# Mutating a minibinder against a MerR family regulator

The target is a MerR family transcriptional regulator from an unclassified Marinobacter.

Target sequence: MKVKEIARLAEVTPDIVRFYNREGLLRPRQNPRNGYYVYGSEDLCRLRFIRMANKLGLSLYEIKVILSQAMEDGLLSGDLKALFTDRLSWLEQELNELKRLRDDMNAAIEVWQQMPDGAPNGRSVQELIEQWS

Starting binder: MKKFTPKERLEIYEKGVELAKKAYAEDPESNKSIEDILRENGYSDDVVEAFRQMFLIIELGDSKAFVKFVKEVLQ

This is the structural model for those sequences.
Amino acid sequence: MKVKEIARLAEVTPDIVRFYNREGLLRPRQNPRNGYYVYGSEDLCRLRFIRMANKLGLSLYEIKVILSQAMEDGLLSGDLKALFTDRLSWLEQELNELKRLRDDMNAAIEVWQQMPDGAPNGRSVQELIEQWS
Amino acid sequence: MKKFTPKERLEIYEKGVELAKKAYAEDPESNKSIEDILRENGYSDDVVEAFRQMFLIIELGDSKAFVKFVKEVLQ
């Protein structure tokens, strides 16, 4: 599959495919005649996993860690159910952190909306940061 | 590394997308990422990294990058 076809199948843009490949998350071969990358079914599975994890709110760093660990545990013949259970627990911890950040942002927005000029500035932002800590 | 303001980073992102649109119109199956295209057009590593951070936010919806960006806008 060339970049546009695998992007269509994974329901992402070609730019996202190129980005993930540059990040080392995909392993395409090169066509020796024209030099274009040729993506395989394994790359499609990786993209679908990455897309799902991204929709769950995971960062690029977190996705790299999970994908790396899943590959290593598969090589060690571990129980796939135990692997996904550990990854789910880790995801729940990250989700709770994001909920805290959301709450902090909402609190910041409420303070900002009550400022006299109605717009943030350096002093107003400093006061907001101090309230968060 | 040179630090860009949030507005400058958005301008860098839009420039990278514009250059990529032209390049991909000529070669729709290109192997080159937008970062590669920026480097080929003479942009510094600082500019490419600024583009990468905005791509994480805008195209990938990276939660930690987004929160970091919002905190910087509020400063």
């Amino acid at each position: 599959m060339k970049v546009k076809e695998i992007a269509r199948l994974a329901e992402v843009t070609p730019d996202i495919v190129r980005f993930y490949n540059r990040e080392g998350l995909l392993r395409p071969r090169q066509n020796p005649r024209n030099g274009y990358y040729v993506y395989g079914s394994e790359d499609l599975c990786r993209l679908r996993f990455i897309r799902m994890a991204n929709k769950l709110g995971l960062s690029l760093y977190e996705i790299k860690v999970i994908l790396s660990q899943a590959m290593e545990d598969g090589l060690l013949s571990g129980d796939l159910k135990a692997l996904f259970t550990d990854r789910l627990s880790w995801l729940e911890q990250e989700l709770n952190e994001l909920k805290r950040l959301r709450d902090d942002m909402n609190a910041a927005i409420e303070v900002w909306q009550q400022m006299p000029d109605g717009a943030p500035n350096g002093r107003s932002v400093q006061e907001l940061i101090e309230q968060w800590s | 590394m040179k630090k860009f303001t949030p507005k400058e980073r958005l301008e860098i992102y839009e420039k990278g997308v514009e250059l990529a649109k032209k390049a991909y119109a000529e070669d729709p199956e290109s192997n080159k990422s937008i970062e590669d295209i920026l480097r080929e057009n003479g942009y510094s590593d600082d500019v490419v990294e600024a583009f990468r951070q905005m791509f994480l936010i805008i195209e990938l919806g990276d939660s930690k990058a987004f929160v970091k960006f919002v905190k910087e806008v509020l400063q």

All structures and outcomes described here were predicted by computation, and none was measured.

## K32A + D62E

The predicted interaction made by the K32A + D62E variant gained strength over the starting design, and it became the current lead. Both mutations sat in binder loops. Position 32 only grazed target R18, whether lysine or alanine. Binder E62 did what the aspartate had done, resting against target S59 and hydrogen bonding to the backbone of target L60.

Removing a lysine near an arginine may have eased repulsion, but neither mutation was tested alone. The contacts did not explain the gain, especially as binder E35 lost its salt bridge to target R22 and binder V70 left target M105.

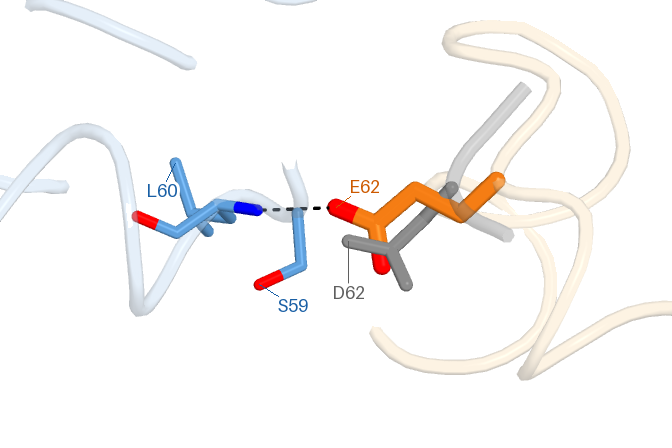
D62E beside target S59 and L60, with the old side chain in gray, the new one in orange and target residues in blue. Dashes in these pictures mark polar contacts in a single prediction; a bond that most other predictions lack is treated as absent in the text.

## E29T + E59R

I'd call E29T + E59R a heavy loser for predicted binding, since the variant could not be placed reliably on the target. In the current lead, binder loop residue E29 lay against target K2, K4 and Y36 and hydrogen bonded to the backbone of V3 and K4. A carboxylate suits a site with backbone amides and neighboring lysines, and threonine has neither its reach nor its charge. Binder E59, in helix 3, only brushed target T13 and I16. I suspected position 29 more, although the arginine could have contributed.

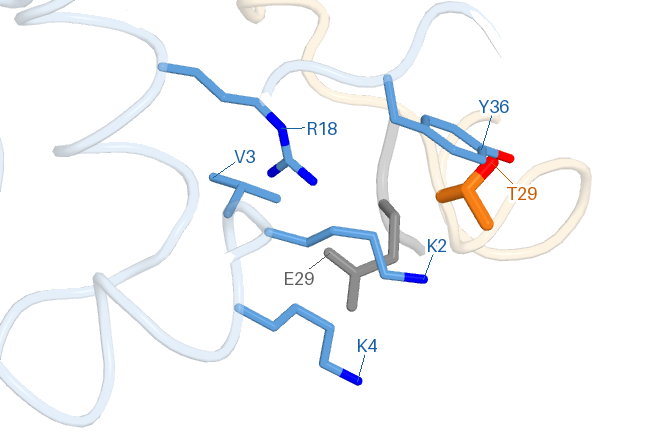
E29T laid onto the earlier design's pose, with target K2, V3, K4, R18 and Y36.

## D27P + P28A + E29A + I34V

Introducing D27P + P28A + E29A + I34V sharply decreased the binder's predicted affinity and left no dependable pose. Besides the E29 contacts, the binder's loop had offered a hydrogen bond from D27 to target Y36 and another from the P28 backbone to target R18. I34, in helix 2, had made only marginal contact with target D15. Removing both acids while moving a proline probably changed the loop's shape as well as its chemistry.

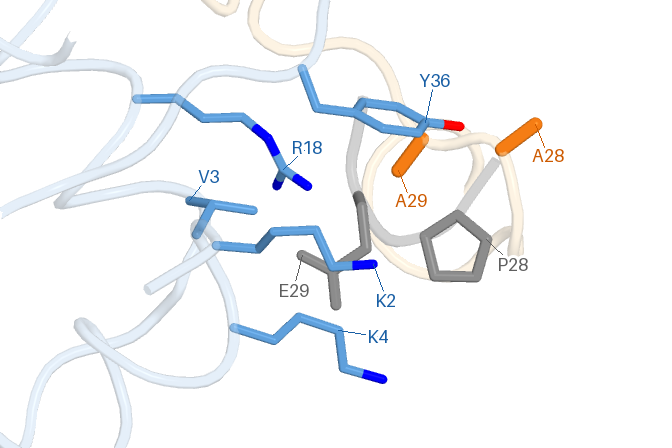
E29A and P28A laid onto the earlier design's pose, with target K2, V3, K4, R18 and Y36.

## D27H + R39Y + F55A + E59Q

Relative to the current lead, predicted affinity fell steeply after D27H + R39Y + F55A + E59Q, again without a trustworthy pose. Binder F55, in helix 3, had covered target D15, I16 and F19, a surface that alanine is too small to fill. Replacing D27 also put the bond to target Y36 at risk. These seemed likelier causes than losing binder R39, which sat near the like-charged target R22, or the lightly engaged E59.

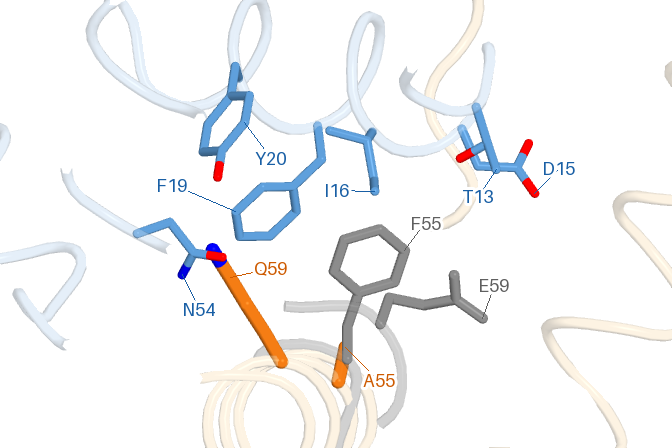
F55A and E59Q laid onto the earlier design's pose, with target T13, D15, I16, F19, Y20 and N54.

## S63K

The S63K variant kept roughly the predicted strength of the current lead and was not adopted. The serine, in binder helix 4, had no consistent target contact, and the lysine just reached target G57. The salt bridge from binder E35 to target R22 returned without an evident benefit.

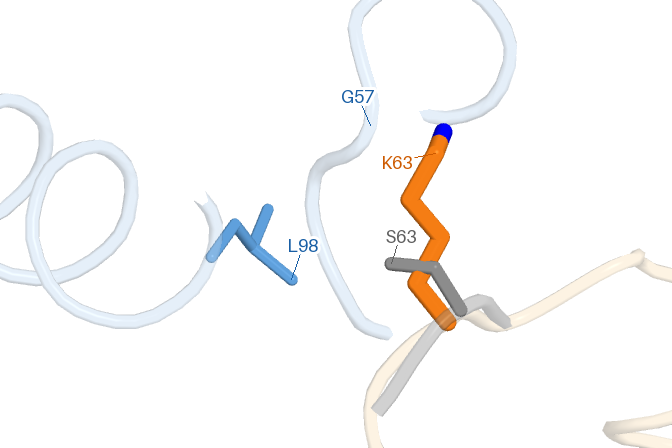
S63K near target G57 and L98, with the old binder laid onto the new pose.

## R9Y + A23L + E62D + S63K

I'd call R9Y + A23L + E62D + S63K a winner for predicted binding, and it became the current lead. Binder positions 9 and 23, in helix 1, made no persistent target contact before or after. The restored D62 kept the contacts with target S59 and L60, and K63 again skimmed target G57. Elsewhere, binder K64 settled against target S59, and binder E35 regained its salt bridge to target R22.

S63K alone had restored that bridge without helping, so it was an unlikely explanation. The helix 1 mutations may have steadied the binder's fold, but nothing isolated their effect.

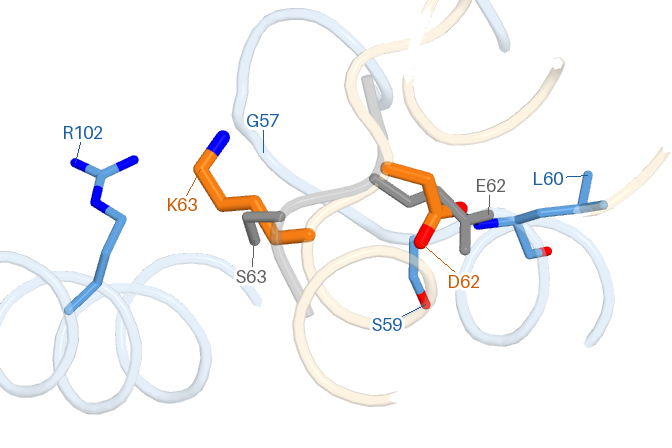
E62D and S63K with target G57, S59, L60 and R102, the old binder laid onto the new pose.

## Y24F + D36N + R39G + F55R

Introducing Y24F + D36N + R39G + F55R greatly decreased predicted affinity and shifted the pose. Binder R55 still met target F19 but gave up D15 and I16. In helix 2, D36N reduced a salt bridge with target R22 to a glancing contact, while G39 made no stable contact and may have loosened the helix. Binder F24, in helix 1, stayed on target R18 and added D15.

Binder E29 also let go of target K4, and binder E35 lost its bridge to R22. New contacts, including binder F66 with target M105, evidently did not compensate.

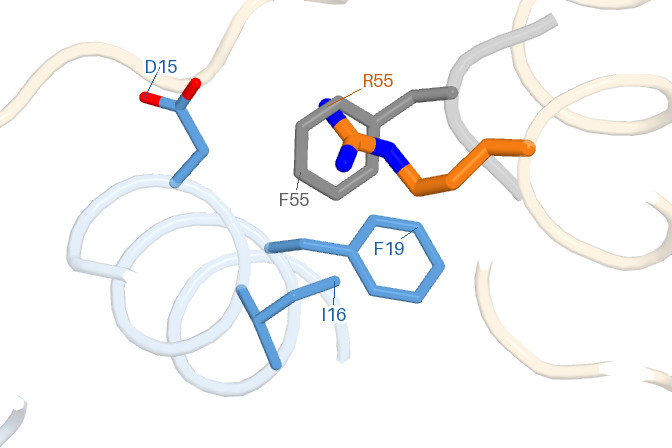
F55R with target D15, I16 and F19.

## A32W + F55K

With the current lead as reference, predicted affinity decreased following A32W + F55K. Despite its bulk, binder W32 did no more than graze target R18. Binder K55 formed a salt bridge with target D15 and stayed against F19, but lost I16. The pose moved, bringing binder E59 near the like-charged D15 and breaking the bridge from binder E35 to target R22. I inferred that a new charge pair was a poor exchange for the aromatic ring, though the tryptophan's share was unknown.

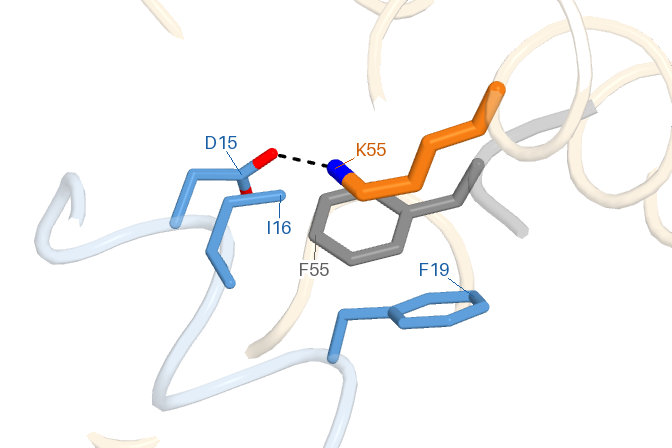
F55K with target D15, I16 and F19.

## K64D

The interaction made by the K64D variant was predicted to be stronger, and it became the current lead. Binder K64, in helix 4, had touched target S59 and formed a salt bridge with target E62. The aspartate stayed against S59 and added a hydrogen bond to it, while the neighboring binder K63 moved onto S59 and took over the bridge to E62.

Here a single mutation earned the credit. The short carboxylate probably suited the serine, and the apparent cost of removing a lysine was covered by the one next door.

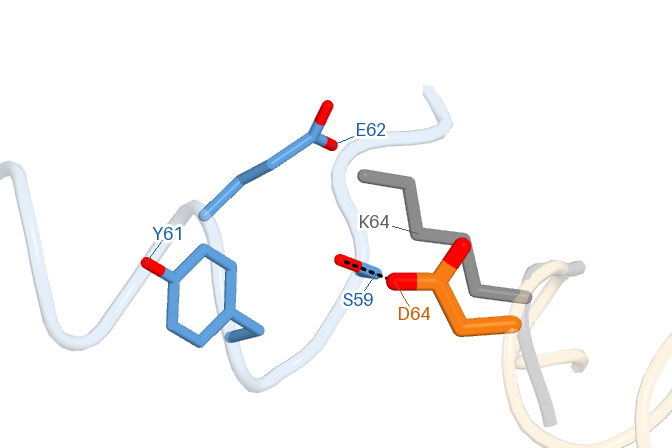
K64D with target S59, Y61 and E62.

## N31Y + D62S

I'd call N31Y + D62S a loser for predicted binding, by a wide margin. Binder loop residue N31 had hydrogen bonded to the backbone of target G35 and Y37 and nestled against Y36 and Y37. Tyrosine kept only the side-on contact with Y37. Binder S62 lost the aspartate's hold on target S59 and L60.

The pose shifted, and binder L56, L60 and K63 each lost contacts too. Both mutations removed hydrogen bonds to the target's backbone, so either could have been responsible.

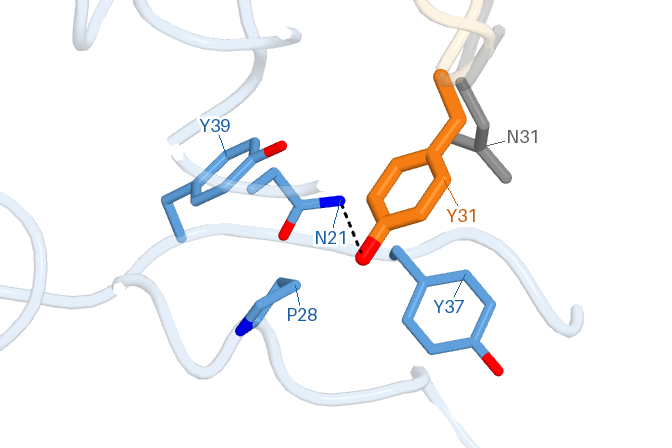
N31Y with target N21, P28, Y37 and Y39, the old binder laid onto the new pose.

## Y24R + D27H + E29R + F55K

Introducing Y24R + D27H + E29R + F55K severely decreased predicted affinity, and no convincing pose emerged. In the old arrangement, binder R24 would have faced target R18, and binder R29 would have faced target K2 and K4. That repulsion was a plausible cause, but the variant also replaced the aspartate bonded to target Y36 and the ring covering target I16 and F19.

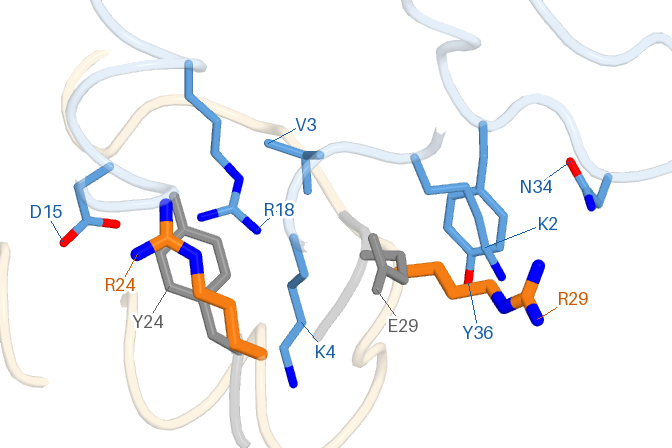
E29R and Y24R laid onto the earlier design's pose, with target K2, V3, K4, D15, R18, N34 and Y36.

## E29K + D36Y

Predicted affinity dropped far below that of the current lead following E29K + D36Y, and the binder's placement became uncertain. Lysine at binder position 29 could not accept the backbone hydrogen bonds and would have brought positive charge to target K2 and K4. Tyrosine at 36 could not replace the salt bridge to target R22. Both mutations took an acid away from a basic part of the target.

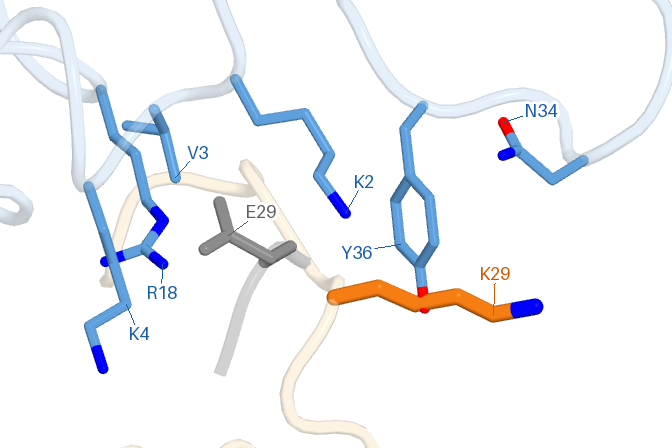
E29K laid onto the earlier design's pose, with target K2, V3, K4, R18, N34 and Y36.

## R52F + L56K + K63E + D64N

The R52F + L56K + K63E + D64N variant lost a great deal of predicted strength against the current lead. In binder helix 3, F52 reached target F19 and removed a positive charge near target K64, but sacrificed the salt bridge to target E23. Binder K56 stayed against target F19 and L60, placing a charge on a hydrophobic surface.

Binder E63 abandoned target S59, E62 and R87 and merely brushed L91, while binder N64 traded target S59 for the backbone of G57. The bridge from binder D36 to target R22 also disappeared. The losses were too widespread to assign to one mutation.

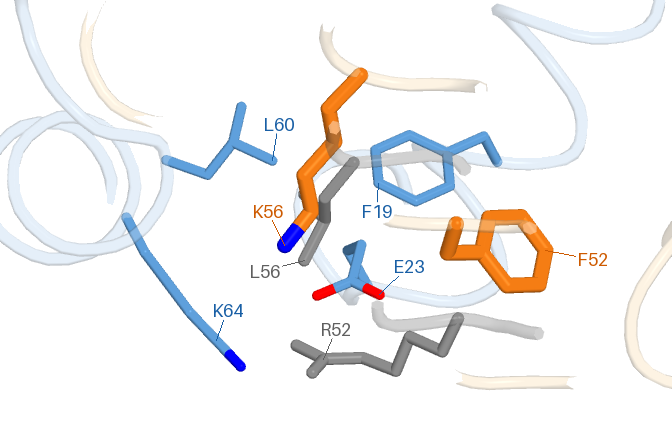
R52F and L56K with target F19, E23, L60 and K64.

## R39F

I'd call R39F neutral for predicted binding, and the current lead stood. The phenylalanine removed the binder's positive charge near target R22 but found no lasting contact of its own. Any repulsion from the arginine was presumably minor.

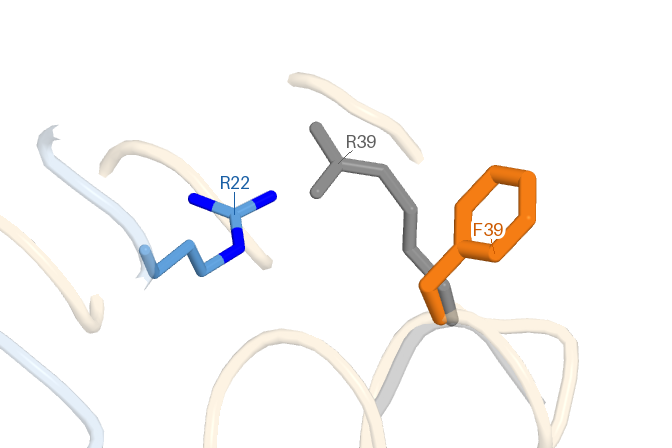
R39F near target R22.

## R39Y

Introducing R39Y left predicted affinity essentially unchanged, and it was not carried forward. The binder's tyrosine made only light contact with target R22. Together with R39F, this suggested a tolerant peripheral position, and made R39Y an unlikely cause of the earlier loss in the variant containing F55A.

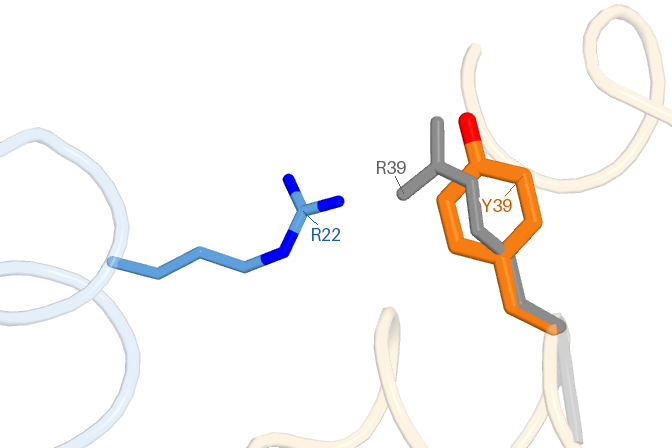
R39Y near target R22.

## Y24L + F55Y + L60A + D62E

Compared with the current lead, predicted affinity decreased heavily after Y24L + F55Y + L60A + D62E. Binder L60, in helix 3, had filled a patch formed by target I16, F19 and Y20. Alanine kept only the backbone hydrogen bond to target N54. Binder Y55 retained target I16 and F19 and bonded to the I16 backbone, but lost D15.

Binder L24 stayed on target R18, and binder E62 preserved the aspartate's contacts, although binder K63 and D64 lost their polar links to target E62 and S59, respectively. The emptied hydrophobic patch was my main suspect.

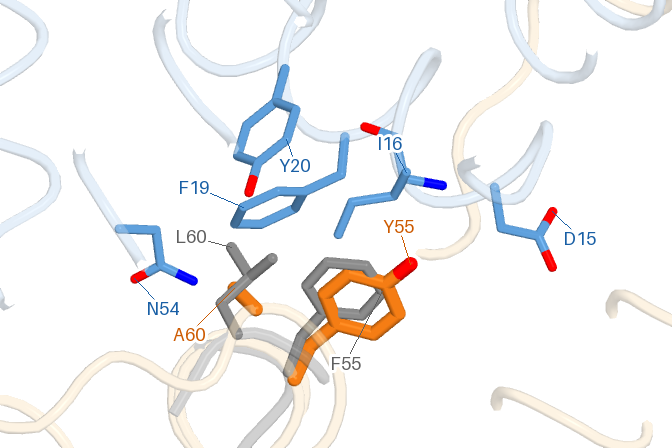
L60A and F55Y with target D15, I16, F19, Y20 and N54.

## Q53K + L56R

The modelled interaction of the Q53K + L56R variant was much weaker than that of the current lead. Binder position 53, in helix 3, stayed clear of the target. R56 still lay against target F19 and L60, but binder L60 lost its backbone bond to target N54, and binder K63 left target S59 and E62. As with L56K, a charge on this hydrophobic surface probably seated poorly, though neither mutation was tested alone.

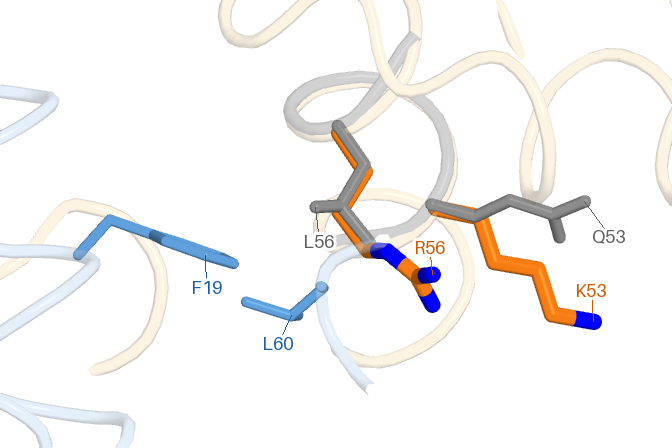
L56R and Q53K with target F19 and L60, the old binder laid onto the new pose.

## What this target wants from a binder

The best design carried R9Y + A23L + K32A + S63K + K64D, with position 62 back at aspartate. It had a confidently modelled interface and was predicted to bind far better than the start.

Final binder: MKKFTPKEYLEIYEKGVELAKKLYAEDPESNASIEDILRENGYSDDVVEAFRQMFLIIELGDKDAFVKFVKEVLQ

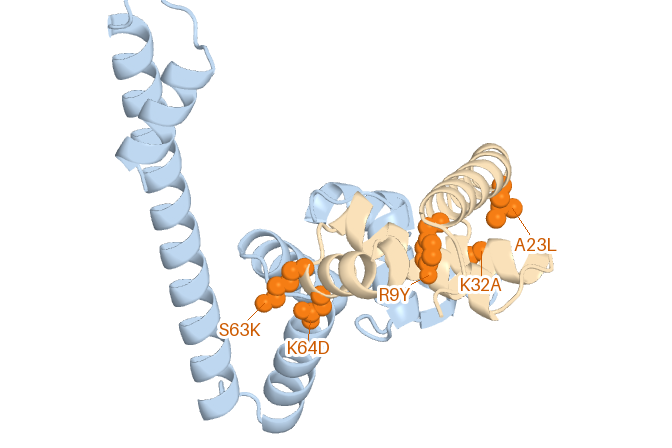
The final complex, with the target in pale blue, the binder in pale orange and side chains that differ from the start as orange spheres.

The predictions favored a hydrophobic face on binder helix 3, with F55, L56 and L60 covering target I16, F19, Y20 and L60. They also favored a polar binder loop, with D27 at target Y36, E29 at the backbone beside target K2 and K4, and N31 at the backbone of target G35 and Y37. Every variant that replaced E29 lost a reliable pose. These preferences came from combined mutations, so each residue's share remained uncertain.

Around those regions, the favored designs paired binder D36 with target R22 and binder R52 with target E23, and kept an acid at binder position 62 for the backbone of target L60. The clearest single gain came from binder D64 bonding to target S59, with binder K63 alongside to meet target E62. Binder position 39 accepted arginine or an aromatic ring about equally.

The predictions argued against charging or shrinking the hydrophobic residues of helix 3, putting positive charge opposite target K2, K4 or R18, and giving up hydrogen bonds to the target's backbone.